An exposed strand edge offers a binder backbone hydrogen bonds, but water satisfies those groups too, so the side chains around them must also find suitable partners. The site on this target, a GNAT family acetyltransferase from Roseobacteraceae, combined such an edge with a loop and helices bearing a mix of hydrophobic, amide and acidic groups. The binder was an 88-residue miniprotein. All structures and binding outcomes here were computed, not measured.

Target sequence: MQITLKHARPEDIPALAVLWNNGWQEAHAAIVPEALTRLRTLESFQTRLTKHLPATRVAWAEGQLMGFSMILGNELYQLYVAPAARGTGTAQILIQDAEDLIRAAGHERAILACSIGNERAAQFYRNCGWICTGETDEALEVPNGRFTLTVWRFERELTGQPA

Starting binder: GKKKLIKYVARYEIRGTININFLEAENKEDARKRLIEALKENAAKYFPDEFKGKSEEEAEKTAKELLRELLKLEGKIFIEKWLLKKSY

At the start, the binder's second strand paired with the target's N-terminal strand, with binder Ile18, Ile20 and Phe22 hydrogen bonded through the backbone to target Leu5, Ile3 and Met1. The binder's C-terminal loop lay against target Gln92, Phe124 and Asn127. Salt bridges joined binder Arg11 to target Asp100 and binder Asp49 to target Lys6. Each design was compared with the reference, the best binder up to that point, beginning with this one.

For this binder, I18K with F22M was predicted to hinder binding severely. Binder Ile18 had packed against target Leu5, and Phe22 against target Met1, Ile3 and Ile93. The variant had no reliable pose, so its contacts could not be read. A charge at one end of this hydrophobic row and a flexible chain replacing the ring at the other may both have been costly. The starting binder remained the reference.

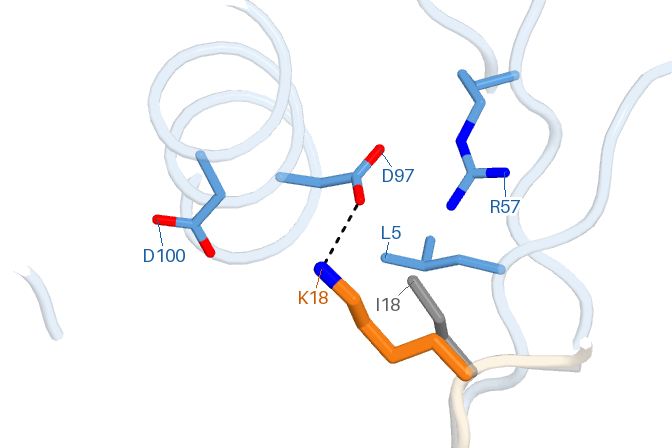
I18K near target Leu5, Arg57, Asp97 and Asp100, with the old side chain in gray, the new one in orange and target residues in blue. Each close-up shows one of several predicted models, with close polar atoms joined by dashes; the description keeps to bonds found in a majority of the models.

Looked at Y12H with F22L. Predicted call: greatly reduced binding. Binder Tyr12, on the first strand, had only grazed target Gln2, whereas Phe22 had covered a hydrophobic patch. Again no dependable pose emerged, and the pair was dropped. Leucine, like methionine, may have been a poor stand-in for the flat ring, although neither was tested alone.

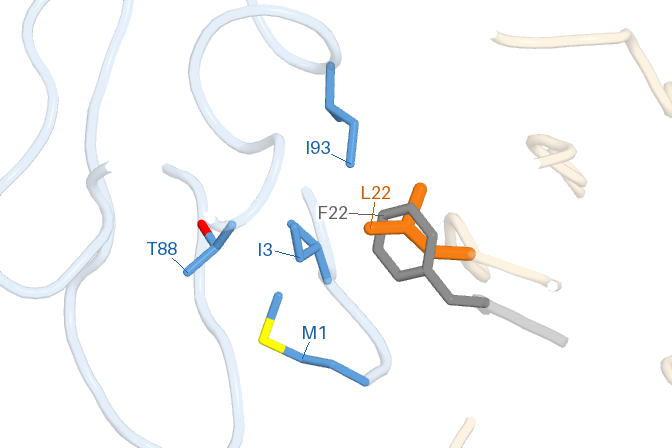
F22L beside target Met1, Ile3, Thr88 and Ile93.

The S87G form of the binder was predicted to grip the target more tightly. Ser87, in the C-terminal loop, had rested on target Phe124, while glycine only brushed Phe124 and Arg120. Less contact did not explain a gain, but glycine permits backbone angles that serine disfavors and may have let the loop settle more comfortably. This design became the reference.

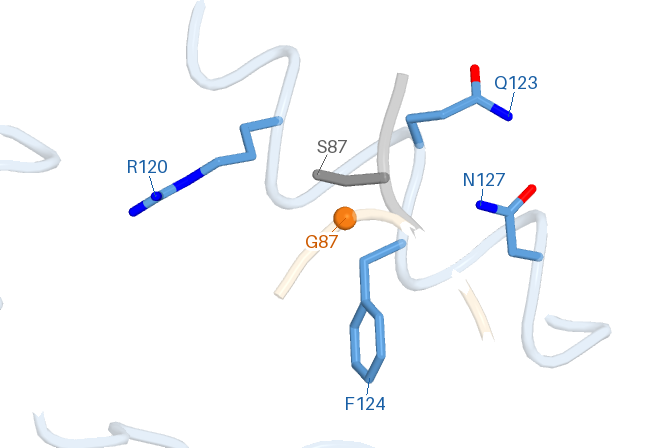
S87G near target Arg120, Gln123, Phe124 and Asn127.

N19A, I20K and W82Y together seemed to hurt predicted binding badly, and the pose shifted. Binder Ile20 had paired with target Ile3 and packed against Ile3, Leu5 and Ile93. Lys20 paired with Leu5 instead and formed salt bridges to target Asp97 and Asp100, displacing the strand register, while binder Arg11 lost its bridge. Binder residue 19 made only glancing contact before and after, and the loop ring at 82 moved from target Gly89 and Gln92 to Ile93 and Gln96. The lysine may have traded a hydrophobic seat for acidic partners. None of the three was kept.

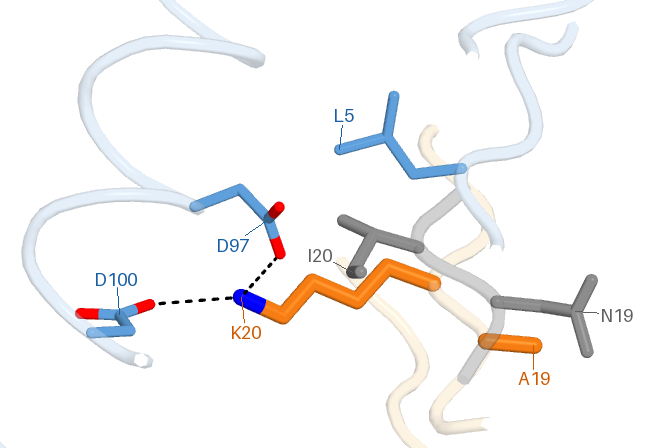
I20K and N19A with target Leu5, Asp97 and Asp100, the old binder laid onto the new pose.

The binder was next altered by T17W and W82L, and its modelled grip was greatly loosened. Binder Thr17 had sat against target Thr4 and Lys6, and Trp82 against target Gly89 and Gln92. No trustworthy pose remained. A bulky indole might have crowded the strand pairing, or leucine might have covered too little at the loop. Both were discarded.

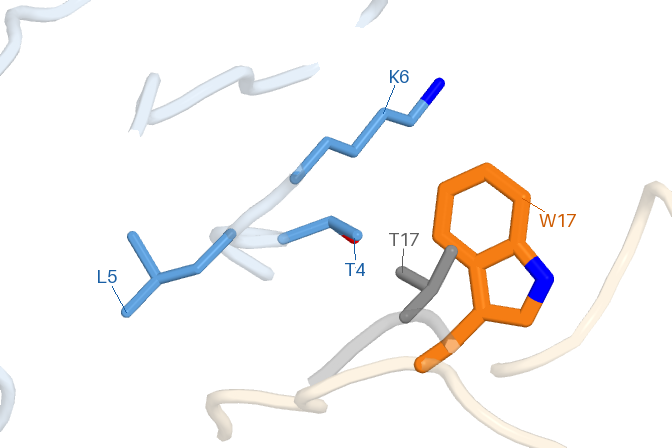
T17W beside target Thr4, Leu5 and Lys6.

Once N19S and L83Y were in the sequence, predicted affinity was higher. Binder Asn19 had barely reached target Gln2, Ile3 and Thr4, whereas the smaller serine packed against Gln2. In the loop, Tyr83 kept the backbone hydrogen bond that leucine had made to target Gln92. Serine may have fitted better beside the paired strands, though the credit could not be divided. The gain came despite the loss of binder Arg11's salt bridge, and this design became the reference.

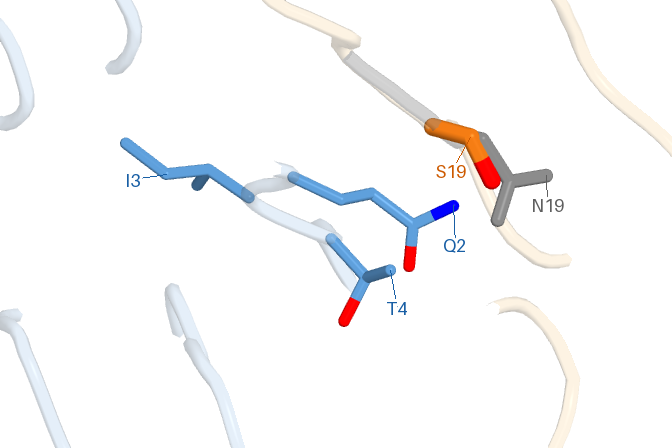
N19S beside target Gln2, Ile3 and Thr4.

For this binder, N21Q with K85L was predicted to hinder binding severely. Binder Asn21 had hydrogen bonded to target Gln2; glutamine, one methylene longer, still touched Gln2 but lost the bond. Leu85 retained lysine's backbone bond to target Gln92 and its packing on Gln92, Asn127 and Cys128, but no longer reached Phe124. Either the mismatched amide or the loss of lysine's length and charge could have been responsible. The reference stood.

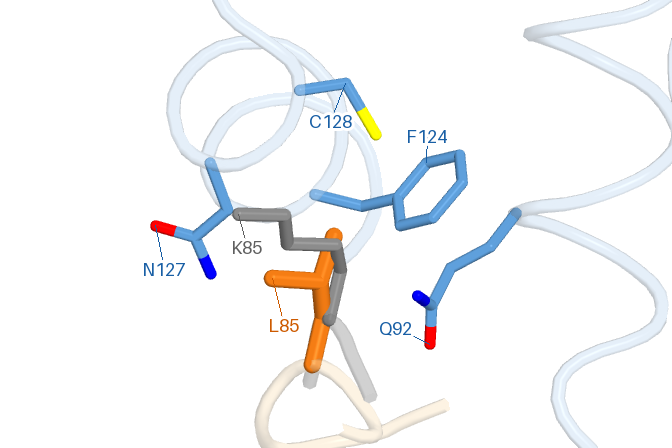
K85L among target Gln92, Phe124, Asn127 and Cys128.

Looked at R11V, I18A and L84I together. Predicted call: much weaker binding. Binder Arg11 had by now been only marginally in touch with target Asp100, while Ile18 had packed on target Leu5 and Leu84 on target Gly87. The variant gave no credible pose and was set aside. Alanine offers less hydrophobic surface and favors strands less than isoleucine, a plausible cost, but the other substitutions could have contributed.

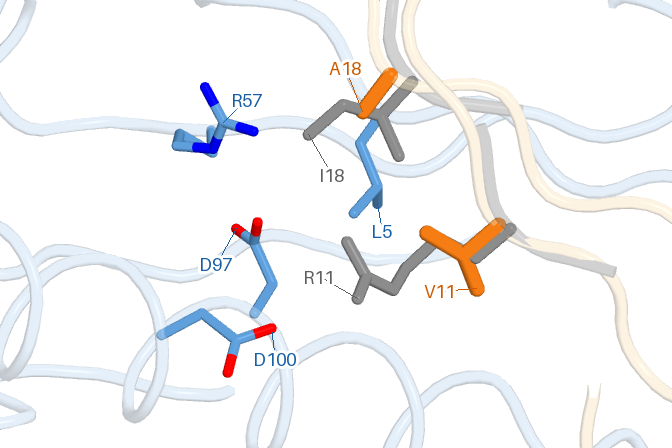
I18A and R11V with target Leu5, Arg57, Asp97 and Asp100, the variant laid onto the earlier design's pose.

The form carrying R11K, I20Y and K72N was predicted to grip the target more tightly. Binder Lys11 restored the salt bridge to target Asp100. Tyr20 kept the backbone pairing with target Ile3 and packed on Leu5 and Ile93, though no longer on Ile3. Residue 72, in the binder's second helix, made no lasting target contact in either form. Elsewhere, binder Tyr12 gained a hydrogen bond to target Gln2, and Ile18 stopped packing on Leu5. The charge pair and the aromatic cover were both plausible contributors, and all three substitutions entered the reference.

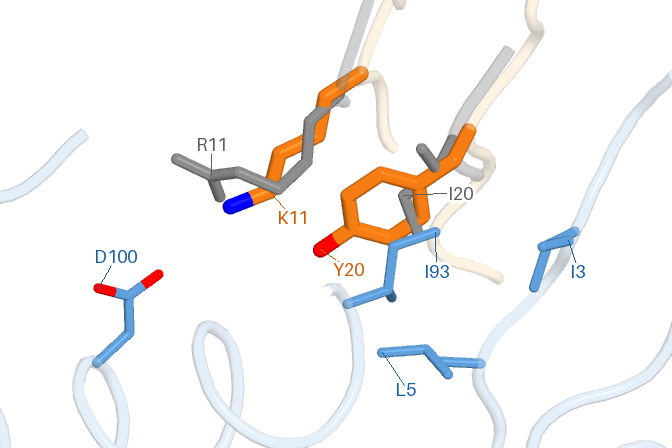
I20Y and R11K with target Ile3, Leu5, Ile93 and Asp100.

K85E on its own seemed to hurt predicted binding. Glutamate kept the backbone bond to target Gln92 and the packing on Gln92 and Asn127, but lost Cys128, and neighboring binder Lys86 lost its backbone bond to Asn127. These target residues lie at the C-terminal end of a helix, where exposed carbonyls tend to favor a positive charge. That might explain why both glutamate and leucine appeared in poorer designs. Lys85 was retained.

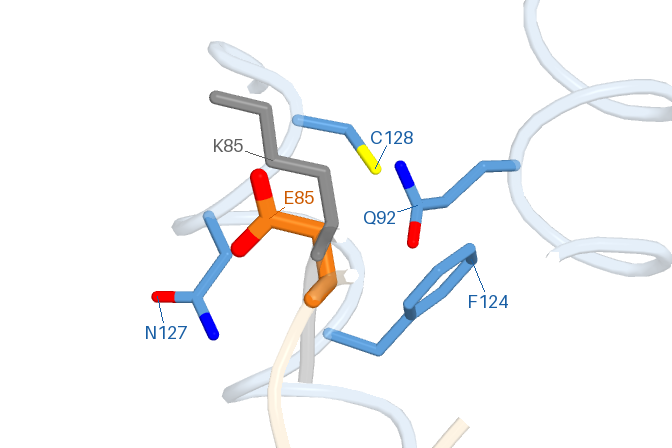
K85E among target Gln92, Phe124, Asn127 and Cys128.

The binder was then altered by Y46M and Y88A, and its modelled grip stayed about as it was. Binder Met46 packed on target Gln2 as the loop tyrosine had, although Ser19 lost its contact there. Ala88 gave up the ring's packing on target Val81, Ala91, Ala121 and Phe124, yet kept the backbone pairing with target Gly87. The backbone may have mattered more than the ring, unless the two substitutions offset each other. The reference was unchanged.

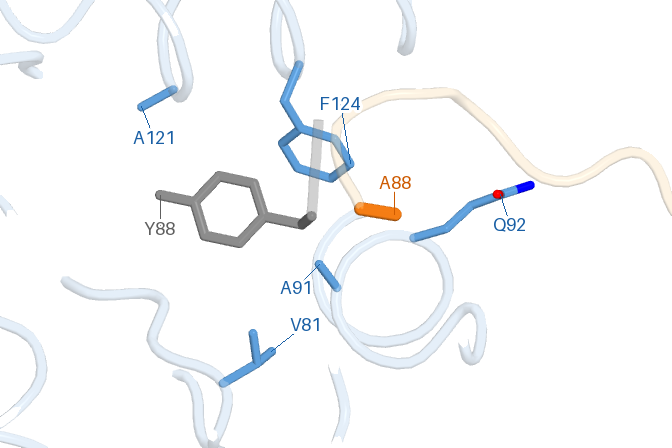
Y88A near target Val81, Ala91, Gln92, Ala121 and Phe124.

Once N21R and Y46F were in the sequence, predicted affinity was far lower. Binder Arg21 only skimmed target Met1 and Gln2, losing asparagine's hydrogen bond. Phe46 made a backbone bond to Gln2 where tyrosine had packed against it. As with glutamine, a longer side chain at 21 seemed unable to engage Gln2 properly, although Y46F could have shared the blame. Neither was kept.

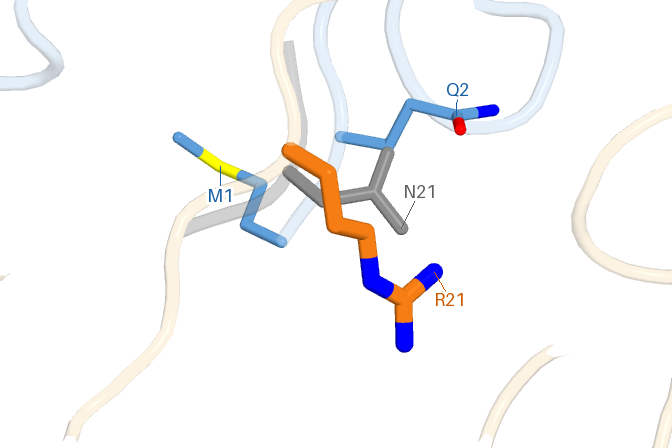
N21R beside target Met1 and Gln2.

For this binder, L84Y with G87L was predicted to hinder binding. Binder Tyr84 packed on target Gly87 as leucine had, and binder Leu87 added packing on target Gln92, Phe124 and Asn127. However, binder Tyr83 lost its backbone bond to Gln92, and Lys85 its packing on Gln92 and Asn127. The added bulk seemed to displace existing loop contacts, consistent with the earlier preference for glycine over serine at 87. The pair was dropped.

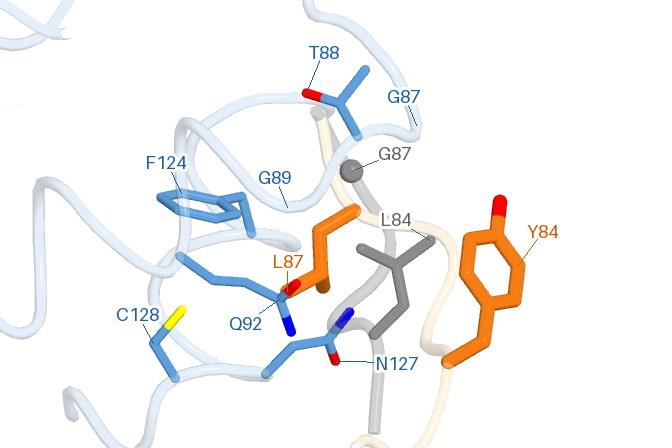
L84Y and G87L with target Gly87, Thr88, Gly89, Gln92, Phe124, Asn127 and Cys128.

Looked at L84G alone. Predicted call: reduced binding. Binder Leu84 had lain against target Gly87, whereas glycine made only faint contact with Gln92. Binder Lys85 also lost target Cys128, and Tyr88 lost its backbone pairing with target Gly87. Leucine apparently helped hold the rest of the loop in place, and it stayed.

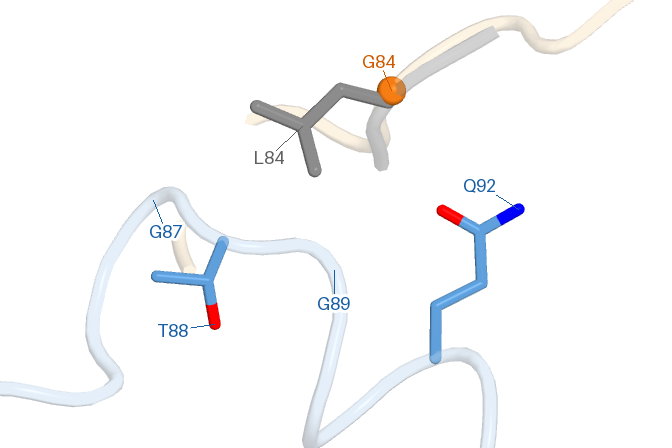
L84G near target Gly87, Thr88, Gly89 and Gln92.

The N21T form of the binder was predicted to grip the target about as tightly. Threonine preserved the hydrogen bond to target Gln2, although both it and binder Ser19 ceased to pack there, while binder Trp82 gained contact with target Ile93. Beside the glutamine and arginine designs, this suggested that a short polar side chain able to bond to Gln2 was sufficient. The reference kept Asn21.

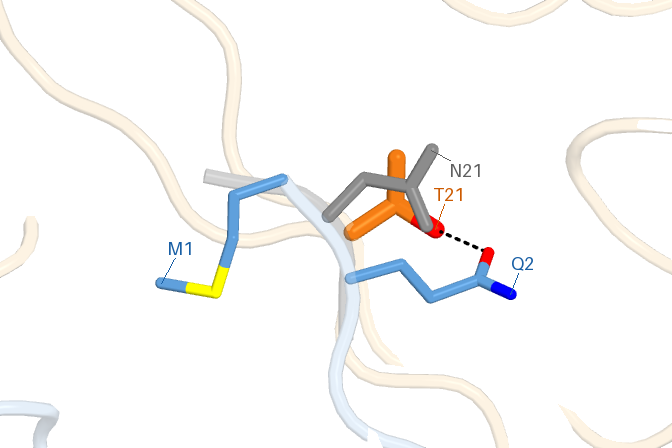
N21T beside target Met1 and Gln2.

S19Q, Y20T and L84E together seemed to hurt predicted binding badly. Binder Gln19 made hydrogen bonds to target Gln2 and Thr4, where serine had simply packed on Gln2. Thr20 kept the backbone pairing and the contact with target Ile93 but lost Leu5, and Glu84 left target Gly87 and scarcely met Gln92. The new polar bonds apparently did not repay the lost hydrophobic packing, and none of the three was adopted.

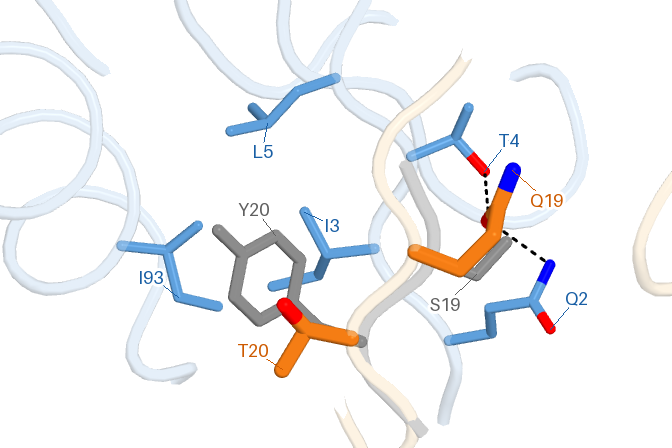
Y20T and S19Q with target Gln2, Ile3, Thr4, Leu5 and Ile93.

The best design overall carried R11K, N19S, I20Y, K72N, L83Y and S87G. It was predicted to bind far better than the starting binder, with a confidently modelled interface.

Final binder: GKKKLIKYVAKYEIRGTISYNFLEAENKEDARKRLIEALKENAAKYFPDEFKGKSEEEAEKTAKELLRELLNLEGKIFIEKWYLKKGY

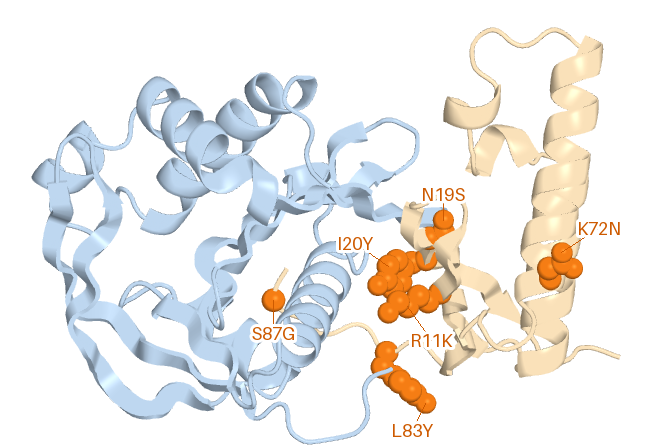
The final complex, with the target in pale blue, the binder in pale orange and side chains that differ from the start as orange spheres.

The predictions favored a binder strand held in register with target Met1, Ile3 and Leu5, with isoleucine at binder position 18, a large, mostly nonpolar side chain at 20 and phenylalanine at 22. They also favored serine at 19 and a short hydrogen-bonding residue at 21 beside target Gln2, and lysine at 11 opposite target Asp100. Most of these preferences were inferred from combined substitutions. The clearest single-substitution evidence came from the C-terminal loop, which did best with leucine at 84, lysine at 85 and glycine at 87, its backbone bonded to target Gly87, Gln92 and Asn127. The predictions argued against charged or small residues in the strand's hydrophobic row, long side chains at 21, glycine at 84, an acid at 85 and bulk at 87, even where such a design gained new contacts.